The target was the ubiquitin-like protein Mdy2 from Saccharomyces cerevisiae: MAHHHHHHVDDDDKMDNAAVHLTLKKIQAPKFSIEHDFSPSDTILQIKQHLISEEKASHISEIKLLLKGKVLHDNLFLSDLKVTPANSTITVMIKPNP

The starting binder was an antibody Fv, numbered sequentially along each chain: VH: EVQLQQSGAELVKPGASVKLSCKASGYTFTDHDMHWVKQRPGQGLEWIGLIDPKDDITYYNEKFKTRATLTVDKSSSTAYMQLSSLTSEDSAVYYCARGPGNRYYSYLEVWGTGTTVTVSS VL: QIVLTQSPALMAASPGEKVTITCSVSSSISTSYLHWYQQKSETSPKPWIYGASNLVSGVPIRFSGSGSGTSYSLTISSLEAEDAATYYCQQTLDLPLTFGGGTKLEIK

Here is the predicted structure of the unmutated complex.
Amino acid sequence: MAHHHHHHVDDDDKMDNAAVHLTLKKIQAPKFSIEHDFSPSDTILQIKQHLISEEKASHISEIKLLLKGKVLHDNLFLSDLKVTPANSTITVMIKPNP
Amino acid sequence: EVQLQQSGAELVKPGASVKLSCKASGYTFTDHDMHWVKQRPGQGLEWIGLIDPKDDITYYNEKFKTRATLTVDKSSSTAYMQLSSLTSEDSAVYYCARGPGNRYYSYLEVWGTGTTVTVSS
Amino acid sequence: QIVLTQSPALMAASPGEKVTITCSVSSSISTSYLHWYQQKSETSPKPWIYGASNLVSGVPIRFSGSGSGTSYSLTISSLEAEDAATYYCQQTLDLPLTFGGGTKLEIK
Repeated sequence: MAHHHHHHVDDDDKMDNAAVHLTLKKIQAPKFSIEHDFSPSDTILQIKQHLISEEKASHISEIKLLLKGKVLHDNLFLSDLKVTPANSTITVMIKPNP
Repeated sequence: EVQLQQSGAELVKPGASVKLSCKASGYTFTDHDMHWVKQRPGQGLEWIGLIDPKDDITYYNEKFKTRATLTVDKSSSTAYMQLSSLTSEDSAVYYCARGPGNRYYSYLEVWGTGTTVTVSS
Repeated sequence: QIVLTQSPALMAASPGEKVTITCSVSSSISTSYLHWYQQKSETSPKPWIYGASNLVSGVPIRFSGSGSGTSYSLTISSLEAEDAATYYCQQTLDLPLTFGGGTKLEIK
């Protein structure tokens, strides 16, 4: 519905964007592969937070995410990823604290 | 019994390409990643990359990313590595090695027989 | 990338001696991600020790592994002639997977 001449409201971000469907795949043992829909306005940090909520890791600092072999930094927006049906898998590496 | 049988020795010219095969038997091919490792004569082991046969997703060592291509044929339980733009530095033994399934530890559990590639000058 | 440095590169020892081979890792890793392989002349590497200290099935009990953080070792309590081989450490914490340069163990 109509806007209030506000900027930076969450509703505007969600109204204009389709969900970003990602597969989160850990290749280290023990392996997992899980799917989730994110907002294009989410960042890589939200992927890490989702992994914690799914009990796949304990802390953000343990999680390294890659797309096509490139490390994805926490502040990168998902809308900036070149996700296609053939390229929607994010690699998860878990580095437990020694 | 788990086996990884690799293709025979290759003699190739500089600038050419080679495609090596690794036939897996004795396990469910799609349950384990397949890795490729290079060993030059008298030198150590160097990881090239891996492929997951379940979804064909690949991961490469940056050193090989522009020249190496990993593929699988699920119907024949065979993994392949193609290496292009060969030089004398590519003369080596190349191993395939089966990675982890759902085990806790991520080591290379079974190694293939190795394929010797010789790049003639 | 994580660099593994093995020491010594080459050694010789007599049957019955205790042998220790070291693997230094460029950044601290969990023991679960440090592994050892044995390779004899003209053969493929064989998994030998996994997770720093666990023997692969069939490995003689005279072998042991230990370490934590950045320093790991493989020890043979009483060397036998069949132990002549090259030993490699490997890390599987991060990509690219990397190996140590190897330690060639010879029998005097």

The site combined strand residues of the target, including Lys25, Lys64, Thr89, Thr91 and Met93, with loops that held Ile27 to Lys31 and Lys95 to Pro98. Each round was compared with the parent, the best design up to that point. All structures and binding outcomes here were predicted by computation, and none was measured.

## Round 1: positions 52 and 94

Heavy-chain Asp52Gln/light-chain Asp94Gly was expected to hurt binding severely. In the parent, Asp52 in CDR-H2 formed a salt bridge with target Lys25, and Asp94 in CDR-L3 paired with target Lys64 and Lys95. The variant could not be placed on the target with confidence. Neither glutamine nor glycine carries a charge, so lost attraction to the lysines was a likely cause, though the two changes could not be separated.

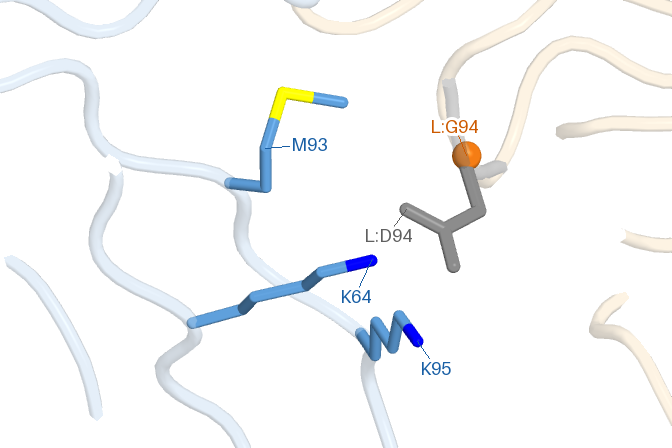
Light-chain Asp94Gly, overlaid on the parent's pose near target Lys64, Met93 and Lys95, with the old side chain gray, the new one orange and target residues blue. Throughout, dashed lines are the polar contacts of just the one model drawn; the discussion ignores those that don't recur across predictions.

## Round 2: positions 106 and 29

Heavy-chain Ser106Asp/light-chain Ile29Val was expected to help greatly. Ser106 in CDR-H3 had hydrogen-bonded to the backbone of target Ala29. Aspartate kept that bond, packed against target Gln28 and Ala29, and added a salt bridge to target Lys31. Light-chain Tyr33 also gained a hydrogen bond to the Ala29 backbone.

Light-chain position 29, in CDR-L1, made no lasting contact with either side chain. The new charge pair was therefore a plausible explanation, although neither change was tried alone. Both were carried forward.

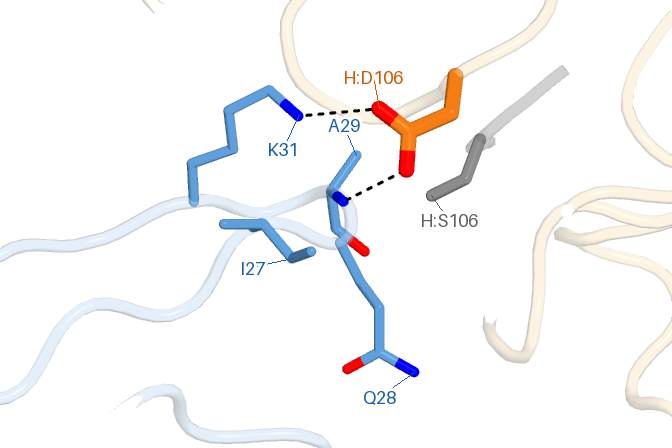
Heavy-chain Ser106Asp beside target Gln28, Ala29 and Lys31.

## Round 3: positions 103 and 93

Heavy-chain Arg103Leu/light-chain Leu93His was expected to hurt badly. Position 103 in CDR-H3 only grazed the target, before and after. Leu93 in CDR-L3 had packed against target Lys95 and made a backbone hydrogen bond to target Gln28; histidine lost both, merely brushing Gln28 and Pro96. The bridge from heavy-chain Asp106 to target Lys31 also disappeared, suggesting a disturbance beyond the changed residues.

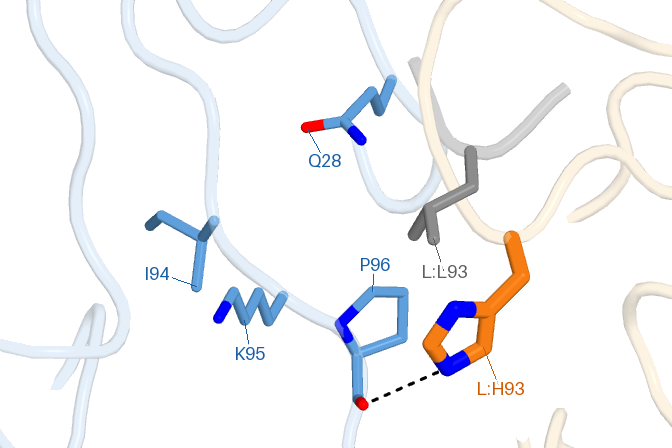
Light-chain Leu93His near target Gln28, Lys95 and Pro96.

## Round 4: positions 103 and 106

Heavy-chain Arg103Asp/Asp106Asn was also expected to hurt by a wide margin. Asparagine, similar to aspartate in shape but neutral, kept the packing and backbone hydrogen bond while losing the salt bridge to target Lys31. Light-chain Tyr33 lost its hydrogen bond too. This supported a role for the charge at 106, but Arg103, despite its marginal contact, had now been replaced in two poor variants and might have mattered as well.

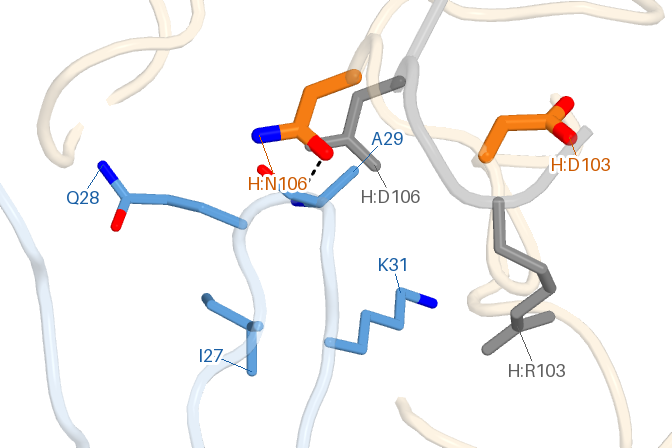
Heavy-chain Arg103Asp/Asp106Asn with target Gln28, Ala29 and Lys31.

## Round 5: positions 59 and 95

The pair heavy-chain Tyr59Leu/light-chain Leu95Val was expected to hurt. Tyr59 in CDR-H2 had lain against target Ile27 and Thr91, hydrogen-bonding to the threonine. Leucine, with no polar group, kept only Ile27. In CDR-L3, Leu95 had covered target Ile27 and Met93, but the shorter valine reached only Met93. The Asp106 salt bridge and Tyr33 hydrogen bond of the binder were lost too, and either change could have been responsible.

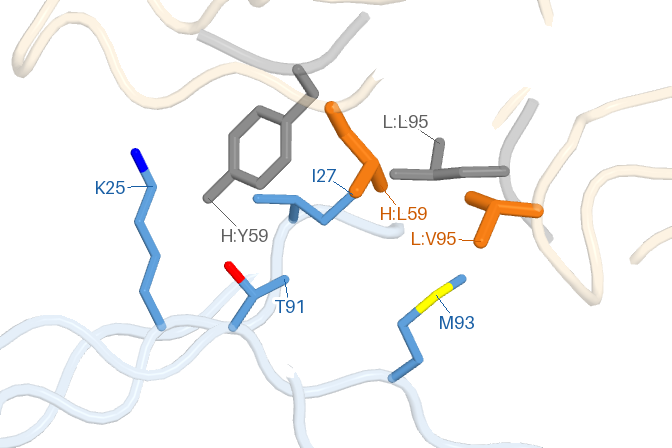
Heavy-chain Tyr59Leu/light-chain Leu95Val around target Ile27, Thr91 and Met93.

## Round 6: position 59

On its own, heavy-chain Tyr59His was expected to help. Like tyrosine, histidine offers a flat ring and a hydrogen-bonding group, and it preserved both the packing on target Ile27 and Thr91 and the bond to Thr91. Light-chain Tyr33 lost its bond to target Ala29, so the contacts did not explain the gain; perhaps the smaller ring fitted more comfortably. This variant became the parent.

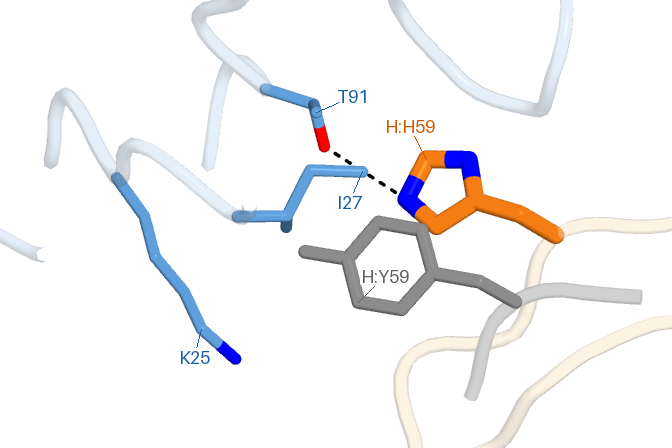
Heavy-chain Tyr59His next to target Lys25, Ile27 and Thr91.

## Round 7: position 95

Light-chain Leu95Phe was expected to hurt. Phenylalanine touched the same target residues as leucine, Ile27 and Met93. Both side chains are hydrophobic, so the difference probably lay in shape, with the rigid ring fitting this patch less well.

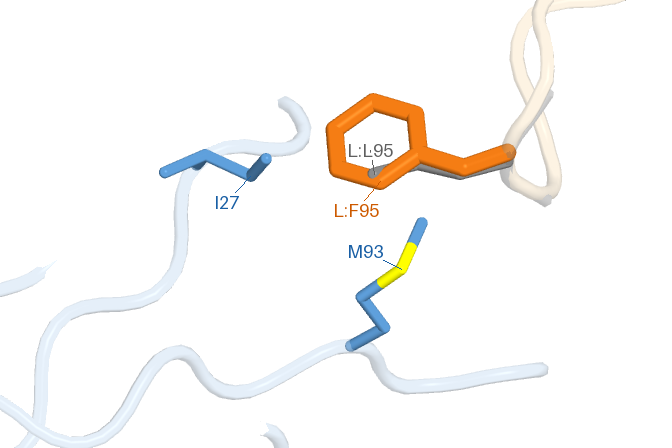
Light-chain Leu95Phe against target Ile27 and Met93.

## Round 8: position 32

With light-chain Ser32Arg, the expectation was again that binding would be hurt. Serine in CDR-L1 had made no lasting contact, whereas arginine reached target Pro30. Placing a positive charge near a lysine-rich site may have cost more than that contact returned.

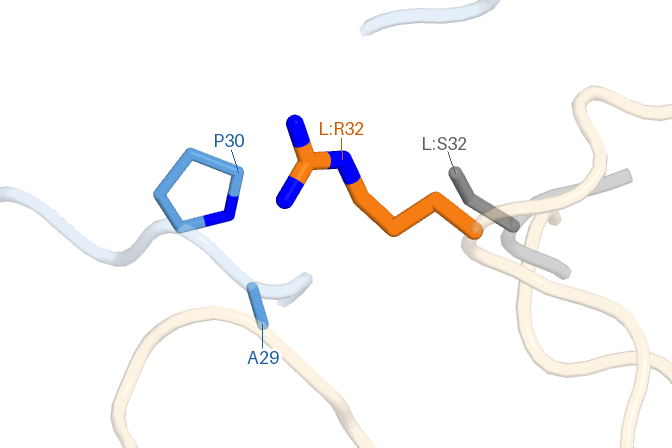
Light-chain Ser32Arg near target Ala29 and Pro30.

## Round 9: position 102

Heavy-chain Asn102Asp was expected to make little difference. Neither side chain at this CDR-H3 position engaged the target steadily, so the added negative charge apparently found no partner. The parent kept Asn102.

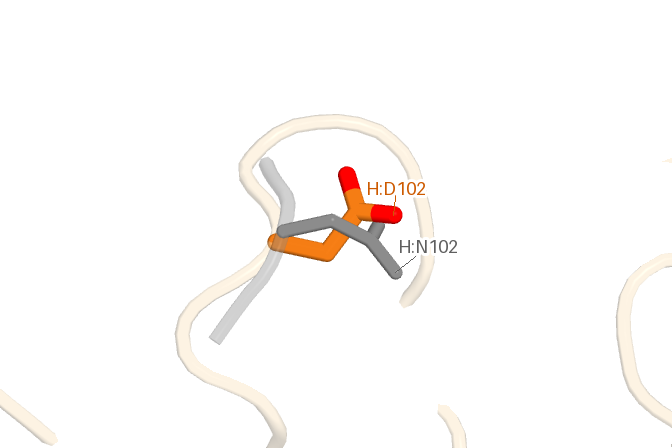
Heavy-chain Asn102Asp, with no target residue close enough to be drawn.

## Round 10: positions 92 and 95

Together, light-chain Thr92Ser/Leu95Phe were expected to hurt. In CDR-L3, serine gave up threonine's faint contact with target Gln28, while phenylalanine now touched Gln28 as well as Ile27 and Met93. Shrinking a nearby residue did not rescue the ring.

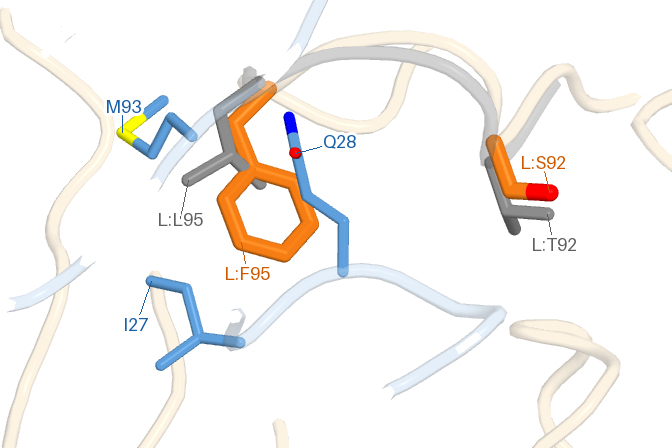
Light-chain Thr92Ser/Leu95Phe with target Ile27, Gln28 and Met93, the parent overlaid on the new pose.

## Round 11: positions 102 and 95

Combining heavy-chain Asn102Asp/light-chain Leu95Phe was expected to hurt. Position 102 stayed clear of the target, and phenylalanine again met target Ile27 and Met93. Given the two single changes in rounds 7 and 9, phenylalanine was the likely cause.

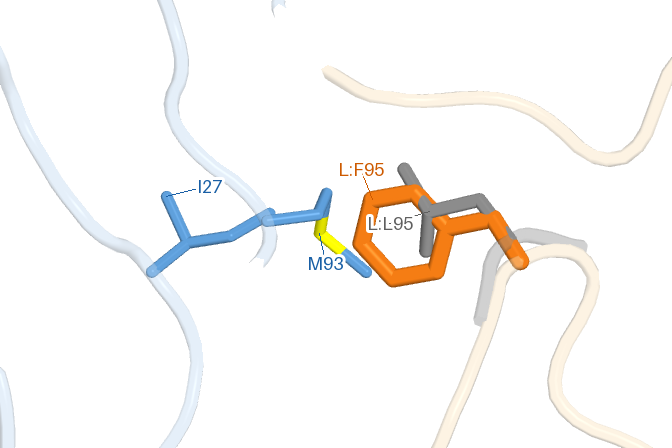
Light-chain Leu95Phe beside target Ile27 and Met93.

## Round 12: position 105

Heavy-chain Tyr105Val, in CDR-H3, was expected to hurt. Both residues only brushed target Ala29, and heavy-chain Pro100 even gained a backbone hydrogen bond to target Lys31. The contacts left the result unexplained, though the tyrosine may have supported the loop's shape.

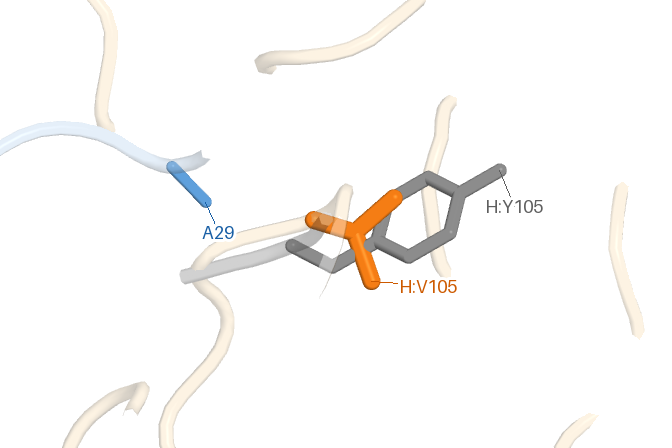
Heavy-chain Tyr105Val near target Ala29.

## Round 13: positions 59 and 100

The double change heavy-chain His59Tyr/Pro100Ser was expected to hurt. Tyrosine made the same contacts as histidine, and position 100 in CDR-H3 had no steady contact in either design. Light-chain Tyr33 regained its hydrogen bond, but heavy-chain Asp106 lost its packing on target Gln28 and Ala29 and its bond to the Ala29 backbone. Undoing round 6 probably contributed, and removing the rigid proline may have loosened the loop.

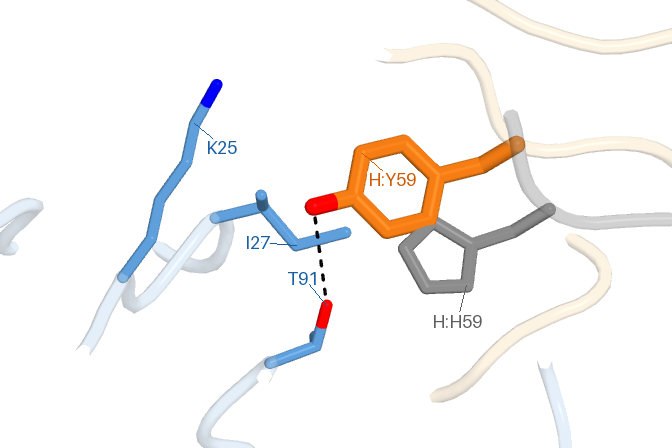
Heavy-chain His59Tyr with target Lys25, Ile27 and Thr91.

## Round 14: position 28

Light-chain Ser28Asp was expected to leave binding about the same. Serine in CDR-L1 had skimmed target Pro98, and aspartate made no lasting contact. The bond from light-chain Tyr33 to target Ala29 returned without evident benefit, and the parent was kept.

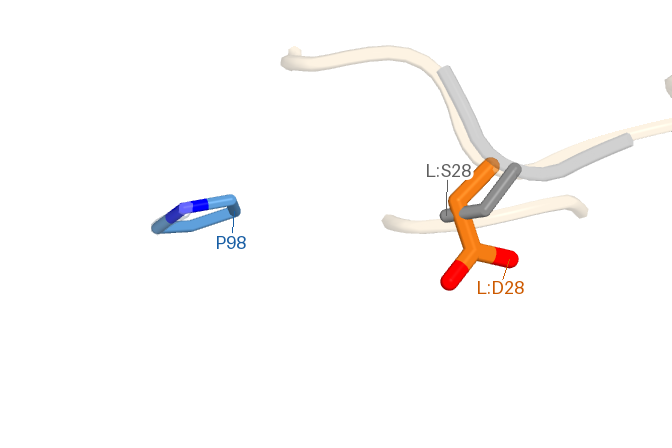
Light-chain Ser28Asp near target Pro98.

## Round 15: position 95

Light-chain Leu95Met was expected to hurt. Methionine kept target Ile27 and Met93 and reached Leu66 as well. As with phenylalanine, hydrophobic contact alone was not enough, suggesting that leucine's compact, branched shape suited the patch best.

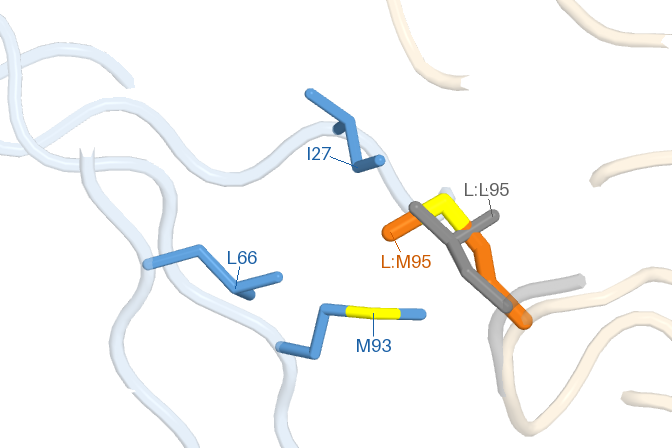
Light-chain Leu95Met among target Ile27, Leu66 and Met93.

## The resulting design

The best design came from round 6 and carried heavy-chain Tyr59His/Ser106Asp and light-chain Ile29Val: VH: EVQLQQSGAELVKPGASVKLSCKASGYTFTDHDMHWVKQRPGQGLEWIGLIDPKDDITHYNEKFKTRATLTVDKSSSTAYMQLSSLTSEDSAVYYCARGPGNRYYDYLEVWGTGTTVTVSS VL: QIVLTQSPALMAASPGEKVTITCSVSSSVSTSYLHWYQQKSETSPKPWIYGASNLVSGVPIRFSGSGSGTSYSLTISSLEAEDAATYYCQQTLDLPLTFGGGTKLEIK

It was predicted to bind far better than the start, with moderate confidence in the modelled interface.

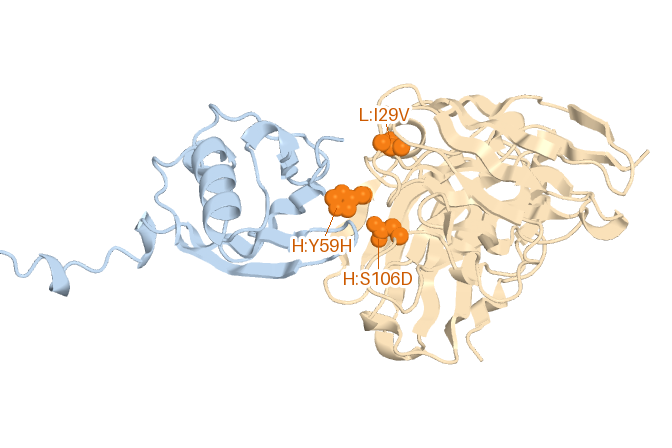
The final complex, with the target pale blue, the binder pale orange and side chains that differ from the start as orange spheres.

The predictions favored acidic side chains placed directly against the target's lysines: heavy-chain Asp33 and Asp106 at Lys31, heavy-chain Asp52 and Asp55 at Lys25, and light-chain Asp94 at Lys64 and Lys95. Around target Ile27, Thr91 and Met93, they favored a small hydrogen-bonding ring, histidine, at heavy-chain 59 and leucine at light-chain 95. The best design also kept light-chain Leu93 against target Lys95, along with Pro100, Arg103 and Tyr105 in CDR-H3, although only Tyr105 among these was changed alone.

The predictions argued against neutralizing the paired aspartates, adding arginine at light-chain 32, or replacing light-chain Leu95 with a longer or bulkier residue. Extra negative charge without a partner brought no expected gain, and an extra contact did not by itself make a better design.